The target is a nuclear transport factor 2 family protein from Flavobacteriales, and the sequence shown may be one domain of it. The binding site is formed mainly by β-strands, with neighbouring loops contributing.

Target sequence: MKNYIPFLFLILFAFTSCNDNSKNYFTEESPEIDVMRQMIKDYENGNWVSYKSHYLENAKIYHNRVNSDPRFIDEAIEDHKNKINQMISYEYSTTENQTFEMIIDSKGTIWVSFWGVWTGTFAESRNTSQIIVHITSKFENGKIVQEHMYWDTAPFVMESIWVDNKVPETSEETNPVQ

Starting design, a 71-residue minibinder: MLTPRQYYRMLFFELRDLLREFIAAMADHGVNSPEAIAVFRQIEPLMDELSEALEDVNEDDRRRRRRGGGS

In silico complex, binder last:
């Protein structure tokens, strides 16, 4: 410990702060935030064993939905794989274009929200898209038990239309030179 | 008159506030409740606006680099 005295002071300050229940308990640092950071890293690396390990087996997964039956983790992973199989590259930004926040709800349950920028380059069209994504997950005992994730699907729809039409009509110059 | 980056940051913090409301609605009323659905329906268009605002930030950054001569 390079600085013993400040450490002791921080401990004492933390104890005195515990008696002030501010109306909104929020933090940007927690073990649960670290779990979500690792889950995002596992997604980026295609490490699906580690990715799945962050979820309770029967976790309820709501991707781009709120009022329908949830999916489960194996289905959600398959959906991720189907999307990234279209990509040359994909990653989340690590700068000011992402934020994590932990919130304790009215029942004492821990939630983590993430929102950030996903950047992907499509293999067929070579188009690069930036997509805003949010993830809001409910935690129990260090595991995700419920997850809400949303992103604008328009770039994926537009890529599918482009592939179906085999568009070299990108400015006529690629109508097969005849 | 907000700069593209100031506007993007404003929307970024609006999203934070809606995500907090989404959590509260789900905790108090349930994941499929009319209250949670209503918040989700506000998040959707804000995410679209954020995407457009980010494009404007990127365009402005490119213009500043060209004009500033930093590279």
């Amino acid at each position: 410990m390079k600085n013993y005295i400040p450490f002791l002071f921080l401990i004492l300050f933390a104890f005195t702060s515990c008696n002030d229940n501010s109306k909104n308990y929020f933090t940007e640092e927690s073990p649960e935030i670290d779990v979500m950071r690792q889950m995002i890293k596992d997604y980026e690396n295609g490490n699906w064993v580690s990715y799945k390990s962050h979820y309770l087996e029967n976790a309820k997964i709501y991707h781009n939905r709120v009022n329908s039956d949830p999916r489960f983790i194996d289905e959600a992973i398959e959906d991720h794989k189907n999307k990234i199989n279209q990509m040359i590259s994909y990653e989340y930004s690590t700068t000011e274009n992402q934020t994590f926040e932990m919130i304790i709800d009215s029942k004492g349950t821990i939630w983590v929200s993430f929102w950030g920028v996903w950047t992907g380059t499509f293999a067929e069209s070579r188009n690069t898209s930036q997509i805003i994504v949010h993830i809001t997950s409910k935690f129990e005992n260090g595991k995700i038990v419920q997850e809400h994730m949303y992103w604008d699907t328009a770039p994926f729809v537009m890529e599918s239309i482009w592939v179906d039409n085999k568009v070299p009509e990108t400015s006529e110059e690629t109508n097969p030179v005849q | 008159m907000l700069t593209p980056r100031q506007y993007y940051r404003m929307l970024f913090f609006e999203l934070r506030d809606l995500l907090r409301e989404f959590i509260a609605a789900m905790a108090d009323h349930g994941v499929n409740s009319p209250e949670a659905i209503a918040v989700f329906r506000q998040i959707e268009p804000l995410m679209d606006e954020l995407s457009e605002a980010l494009e404007d930030v990127n365009e402005d950054d490119r213009r500043r680099r060209r004009r500033g001569g930093g590279s």

The binder presents two helices and their connecting loop to the site. The target's strands offer aromatic and aliphatic side chains, including Trp111, Trp115, Ile103, Ile132, His134 and Tyr150, alongside polar ones such as Glu101 and Gln130. Target residues 66–68 and 106–107 lie in loops. All structures and outcomes described here are computational predictions, not measurements. Each trial makes one mutation in the running best, which is initially the starting design.

Trial 1 makes L50I in the second helix, and the result is a large predicted loss. Binder Leu50 packs against target Ile132, whereas the isoleucine variant cannot be placed on the target with confidence. Isoleucine has the same volume but branches at the β-carbon, so it may fit this spot or the helix less well. The starting design remains the running best.

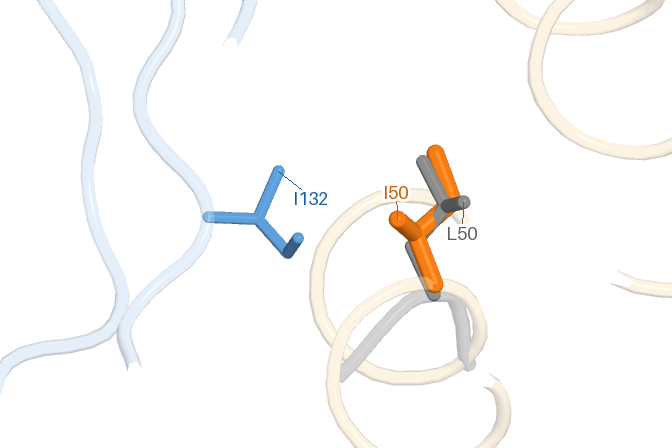
L50I beside target Ile132, with the variant laid onto the earlier design's pose; in the close-ups the old side chain is gray, the new one orange and the target's residues blue. Dashes in these pictures mark polar contacts in a single prediction; the description keeps to bonds found in a majority of the models.

In trial 2, F12M in the first helix is predicted to improve binding. Binder Phe12 packs against target Thr99 and Trp115, with a backbone hydrogen bond to the latter. Met12 keeps only the packing on Trp115. Elsewhere, binder Phe22 loses contact with target Val66, and binder Phe40 with target Arg65. These losses do not explain a gain, though flexible methionine may settle against the indole more easily than a rigid ring. F12M is carried forward.

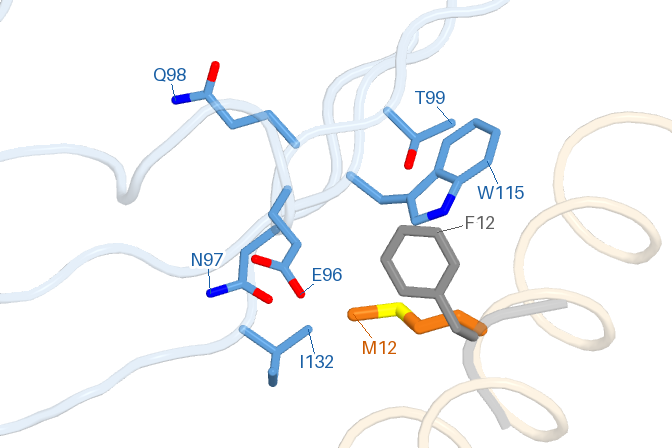
F12M with target Glu96, Asn97, Gln98, Thr99, Trp115 and Ile132.

Trial 3 introduces M47V in the second helix, which is predicted to be strongly deleterious. Binder Met47 spans target Ile132, Val133, His134 and Tyr150, and with valine no reliable binding mode emerges. A short, branched side chain probably cannot reach across this patch. The mutation is discarded.

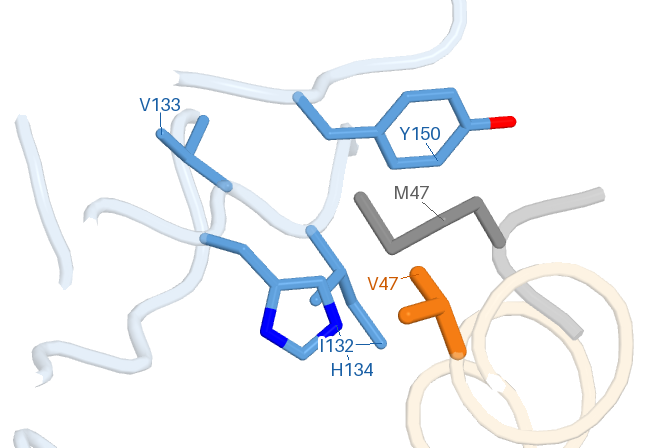
M47V with target Ile132, Val133, His134 and Tyr150.

The mutation in trial 4, L19T in the first helix, is predicted to be neutral. Like the leucine, binder Thr19 rests on target Trp115 and His134, and it adds a hydrogen bond to His134. Binder Leu54 also gains contact with target Ile132. These additions may offset the smaller nonpolar surface of threonine. The running best keeps Leu19.

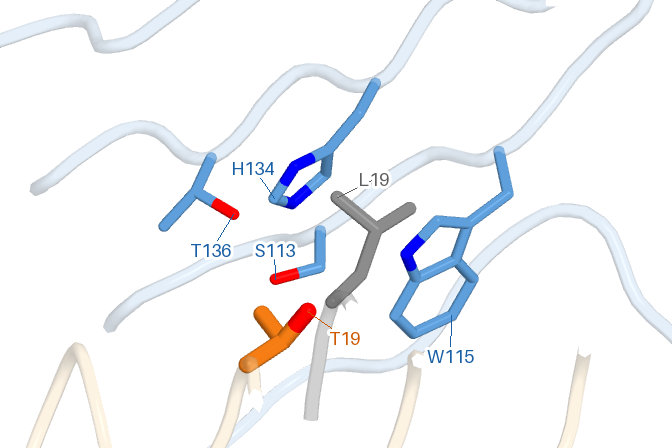
L19T with target Ser113, Trp115, His134 and Thr136.

With Y8M in the first helix, trial 5 is expected to give a weaker binder. Binder Tyr8 packs against target Ile132, while Met8 only grazes Val117 and Ile132. Farther away, hydrogen bonds disappear between binder Asp28 and target Ser106, and between binder Asn32 and the backbone of target Asn67. A broad ring seems to cover this aliphatic surface better than a thin chain does. Y8M is not kept.

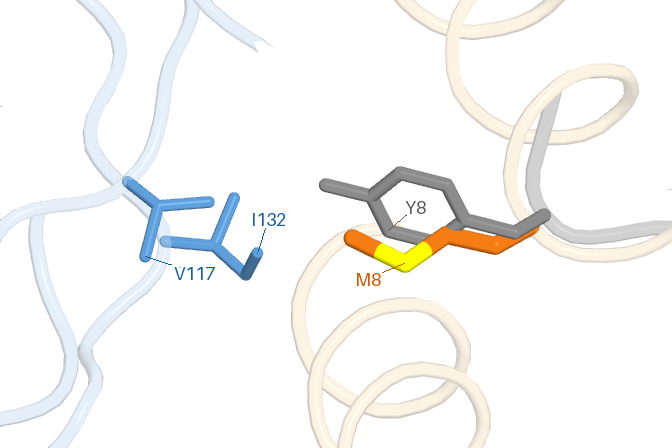
Y8M with target Val117 and Ile132.

Trial 6 tests D28E at the end of the first helix, and it is predicted to be harmless. Binder Asp28 hydrogen-bonds to target Ser106, but the longer Glu28 finds no lasting partner. Binder Met47 also loses its packing on target Tyr150. The bond to Ser106 thus appears dispensable, at least while the negative charge remains. The running best is unchanged.

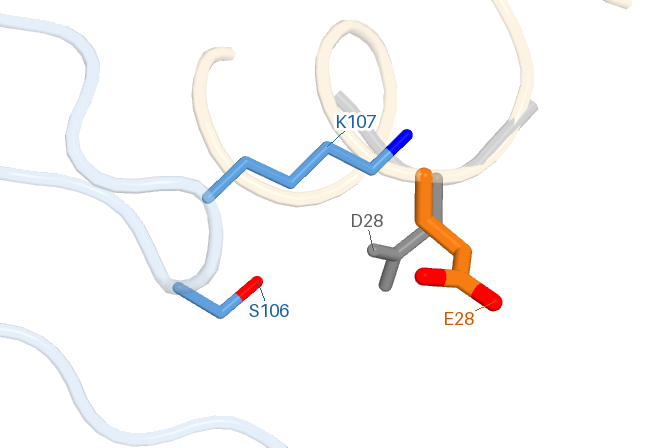
D28E with target Ser106 and Lys107.

In trial 7, M47Y brings no predicted gain or loss. Binder Tyr47 preserves the methionine's packing on target Ile132 and Tyr150 and gives up Val133. At target His134, it replaces packing with hydrogen bonds to both backbone and side chain. Taken with the valine result, this suggests that the position needs reach and bulk more than methionine in particular. Met47 stays.

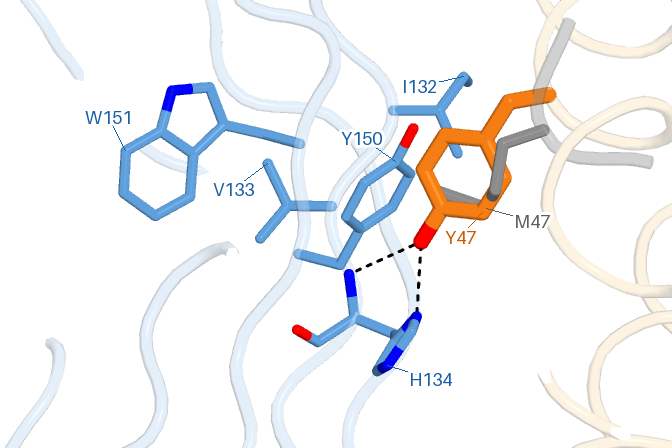
M47Y with target Ile132, Val133, His134, Tyr150 and Trp151.

Trial 8 places V31L in the loop between the helices, with a neutral predicted effect. Valine and leucine both lean on target Tyr62, so this aromatic surface seems to accept either aliphatic shape. Binder Asn32 loses its hydrogen bond to the backbone of target Asn67 at no evident net cost. The mutation is not adopted.

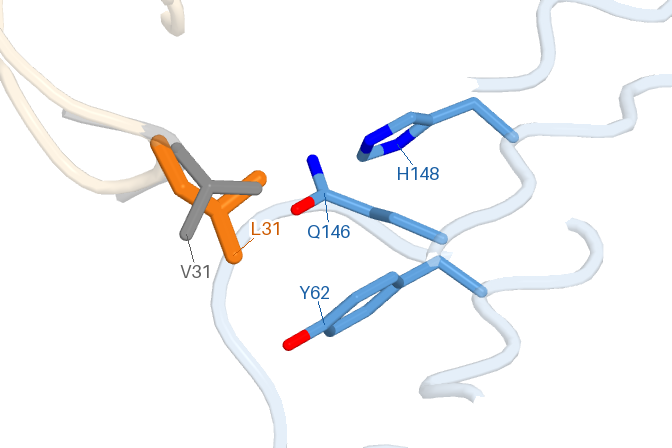
V31L with target Tyr62, Gln146 and His148.

L54N, made in the second helix in trial 9, is expected to leave binding about the same. Binder Leu54 packs on target Val117 and Gln130, whereas Asn54 hydrogen-bonds to Gln130 and packs on Ile132. Because nonpolar side chains and an amide adjoin here, a polar contact can plausibly stand in for a hydrophobic one. The running best retains Leu54.

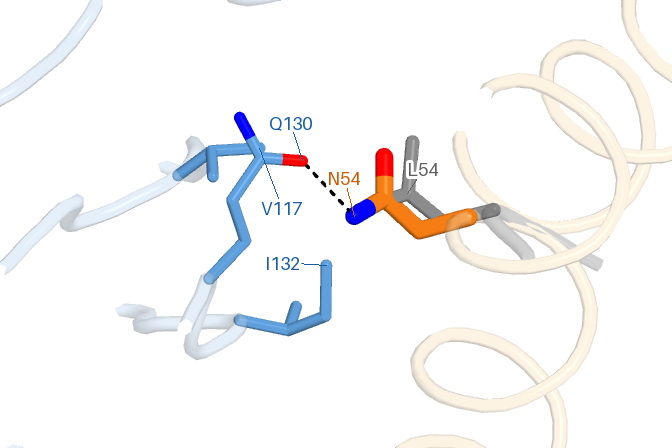
L54N with target Val117, Gln130 and Ile132.

Trial 10 makes D28F, which is predicted to impair binding. The hydrogen bond from binder Asp28 to target Ser106 is gone, Phe28 makes no persistent contact, and binder Asn32 releases the backbone of target Asn67. Each of these bonds was lost without penalty in an earlier trial, so neither alone accounts for the result. Removing the negative charge near target Lys107 may matter more. D28F is dropped.

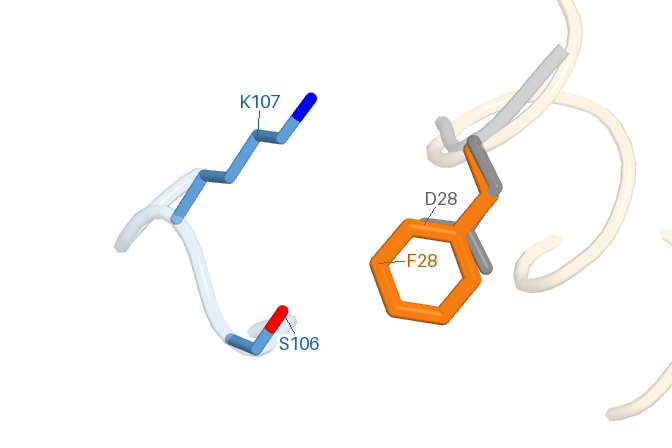
D28F with target Ser106 and Lys107.

For trial 11, R20S in the first helix gives a large predicted loss. Binder Arg20 lays its long side chain against target Phe26 and Ile103 and forms a salt bridge with Glu101. Ser20 merely brushes target Tyr25 and Ile103. Binder Arg16 takes up a salt bridge with Glu101, and binder Phe22 regains target Val66, but these do not compensate. Arginine probably contributes through its packing as well as its charge, and it stays in the running best.

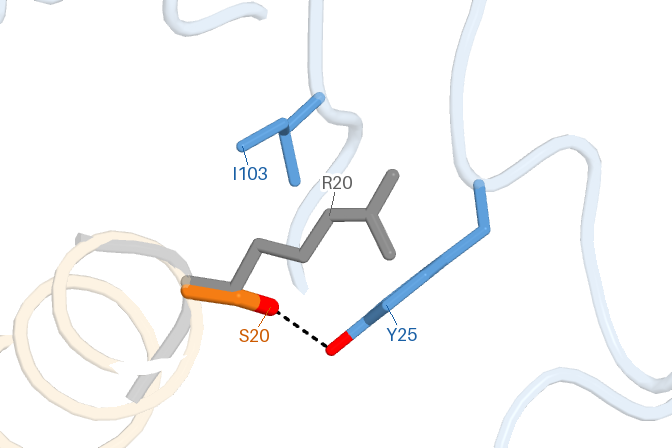
R20S with target Tyr25 and Ile103, the old binder laid onto the new pose.

Trial 12 introduces Y8F, and the outcome is a predicted gain. Binder Phe8 packs on target Ile132 just as the tyrosine does, so the contacts alone do not show why. One reading, consistent with the methionine variant, is that the ring is useful, while a hydroxyl is costly to bring against a nonpolar surface. Y8F joins F12M in the running best.

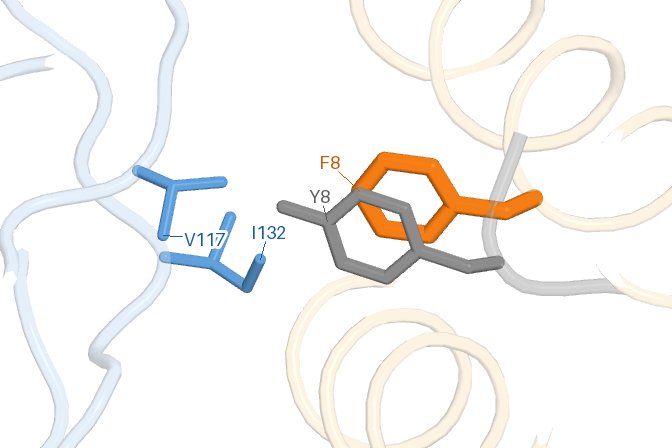
Y8F with target Val117 and Ile132.

Trial 13 repeats L19T, now alongside Phe8, and it is predicted to be harmful. Binder Thr19 again keeps the leucine's contacts with target Trp115 and His134 and hydrogen-bonds to His134. These local contacts do not explain the difference from trial 4, although the extra contact made there by binder Leu54 does not appear as a gain here. Threonine seems at best an even trade that depends on the surrounding sequence. Leu19 is retained.

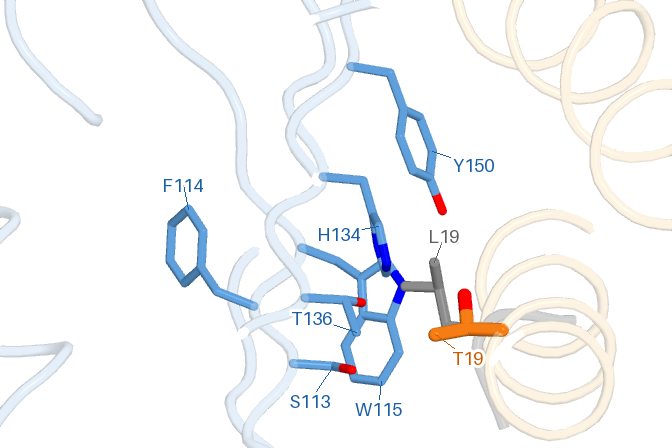
L19T with target Ser113, Phe114, Trp115, His134, Thr136 and Tyr150.

In trial 14, L19F is expected to make a much weaker binder. Unlike the leucine, binder Phe19 misses target Trp115, packing on His134 and Tyr150, and the binder shifts on the target. Binder Ser51 gains a hydrogen bond to target Asp152, but binder Asn32, Ile43 and Met47 lose their contacts with the target's Asn67 backbone, His134 and Val133, respectively. The ring is probably too bulky for the space that leucine fills. The mutation is discarded.

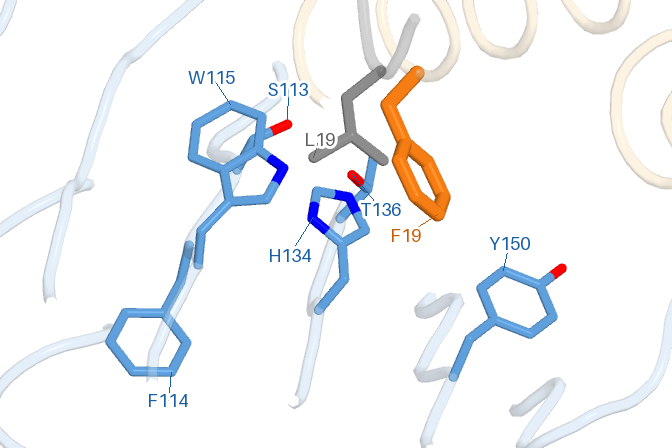
L19F with target Ser113, Phe114, Trp115, His134, Thr136 and Tyr150.

Trial 15 makes D28S, which is predicted to impair binding severely. In the current running best, binder Asp28 only skims target Ser106 and Lys107, and Ser28 has no stable contact. Binder Asn32 also loses a hydrogen bond to the backbone of target Ser68. Such small changes hardly explain the size of the effect. Across the variants at this position, however, only the acidic one is tolerated, which suggests an electrostatic role. Asp28 stays.

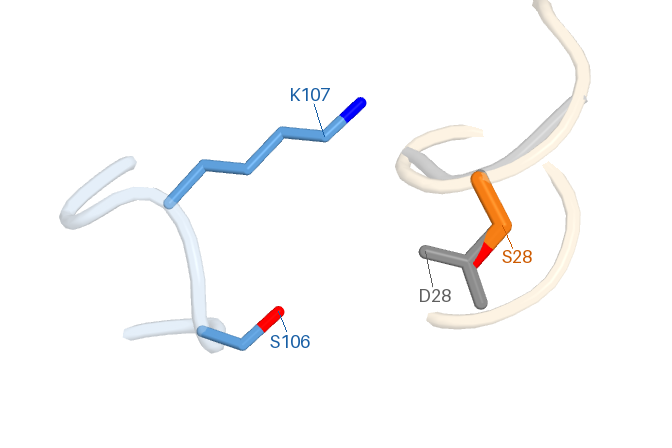
D28S with target Ser106 and Lys107.

F13L, the first-helix mutation of trial 16, is predicted to be neutral. Neither phenylalanine nor leucine engages the target consistently from this binder position, so exchanging one hydrophobic side chain for another presumably leaves the interface undisturbed. The running best is unchanged.

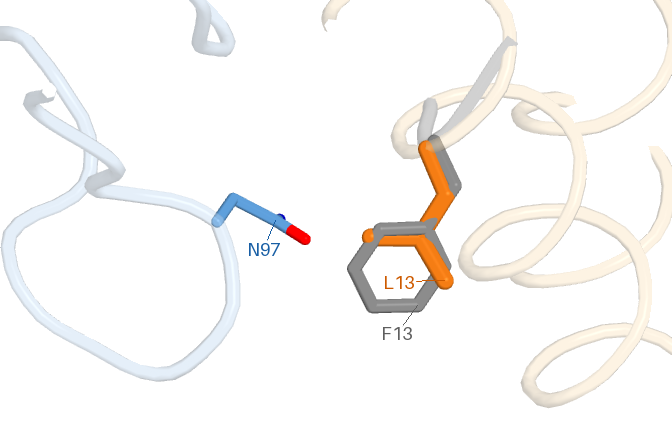
F13L with target Asn97.

Trial 17 tests R9A, also in the first helix, and yields a predicted loss. Neither binder Arg9 nor Ala9 holds a contact with the target, so direct interactions offer no explanation. The arginine may act through longer-range attraction to acidic target residues or by supporting the binder's own structure. R9A is not kept.

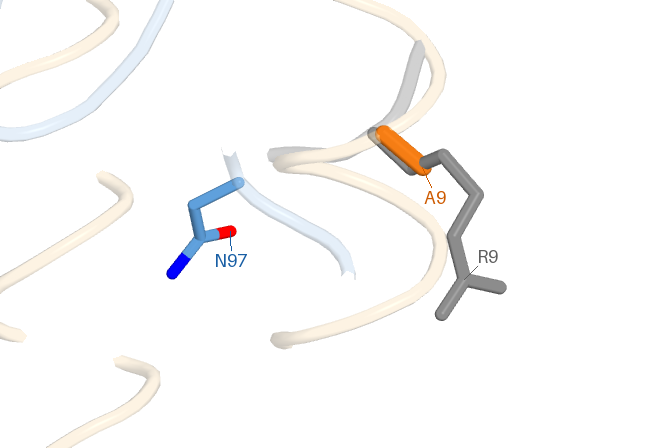
R9A with target Asn97.

The best design overall carries Y8F and F12M. Its interface is modelled with confidence, and it is expected to be a stronger binder than the starting design.

Final sequence: MLTPRQYFRMLMFELRDLLREFIAAMADHGVNSPEAIAVFRQIEPLMDELSEALEDVNEDDRRRRRRGGGS

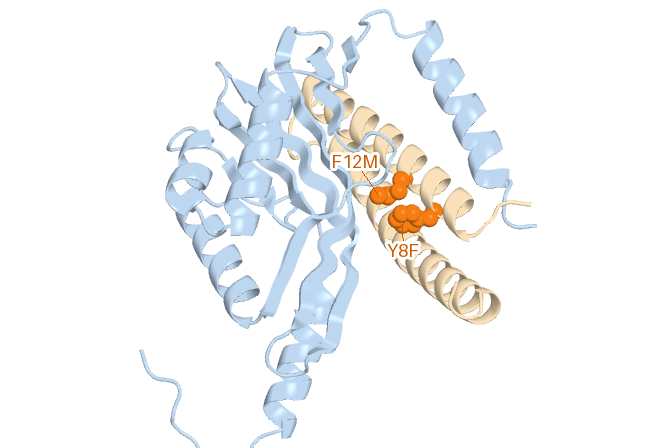
The whole final complex, with the target pale blue, the binder pale orange and the side chains that differ from the start as orange spheres.

Against this target, the predictions favor well-fitted hydrophobic side chains over the strands around Trp115, Ile132 and His134. On the binder's first helix, this means phenylalanine at position 8 against target Ile132, methionine at 12 against target Trp115, and leucine at 19 against target Trp115 and His134. On the second helix, it means leucine at 50 and a long side chain at 47, where methionine and tyrosine do about equally well. Binder Leu15, Arg16, Phe22, Ile23, Met26 and Phe40 also pack against the target, but their preferences are untested.

The predictions also favor keeping certain charges on the binder: arginine at 20 to cover target Phe26 and Ile103 and pair with Glu101, an acidic residue at 28 near target Ser106 and Lys107, and arginine at 9 despite its lack of direct contact. Binder positions 13, 31 and 54 tolerate the substitutions tried. The changes to avoid are β-branched residues at 47 and 50, a bulky ring at 19, methionine in place of the ring at 8, and removal of the charges at 9, 20 and 28. New hydrogen bonds at 19, 47 and 54 bring no predicted advantage over the nonpolar packing already there.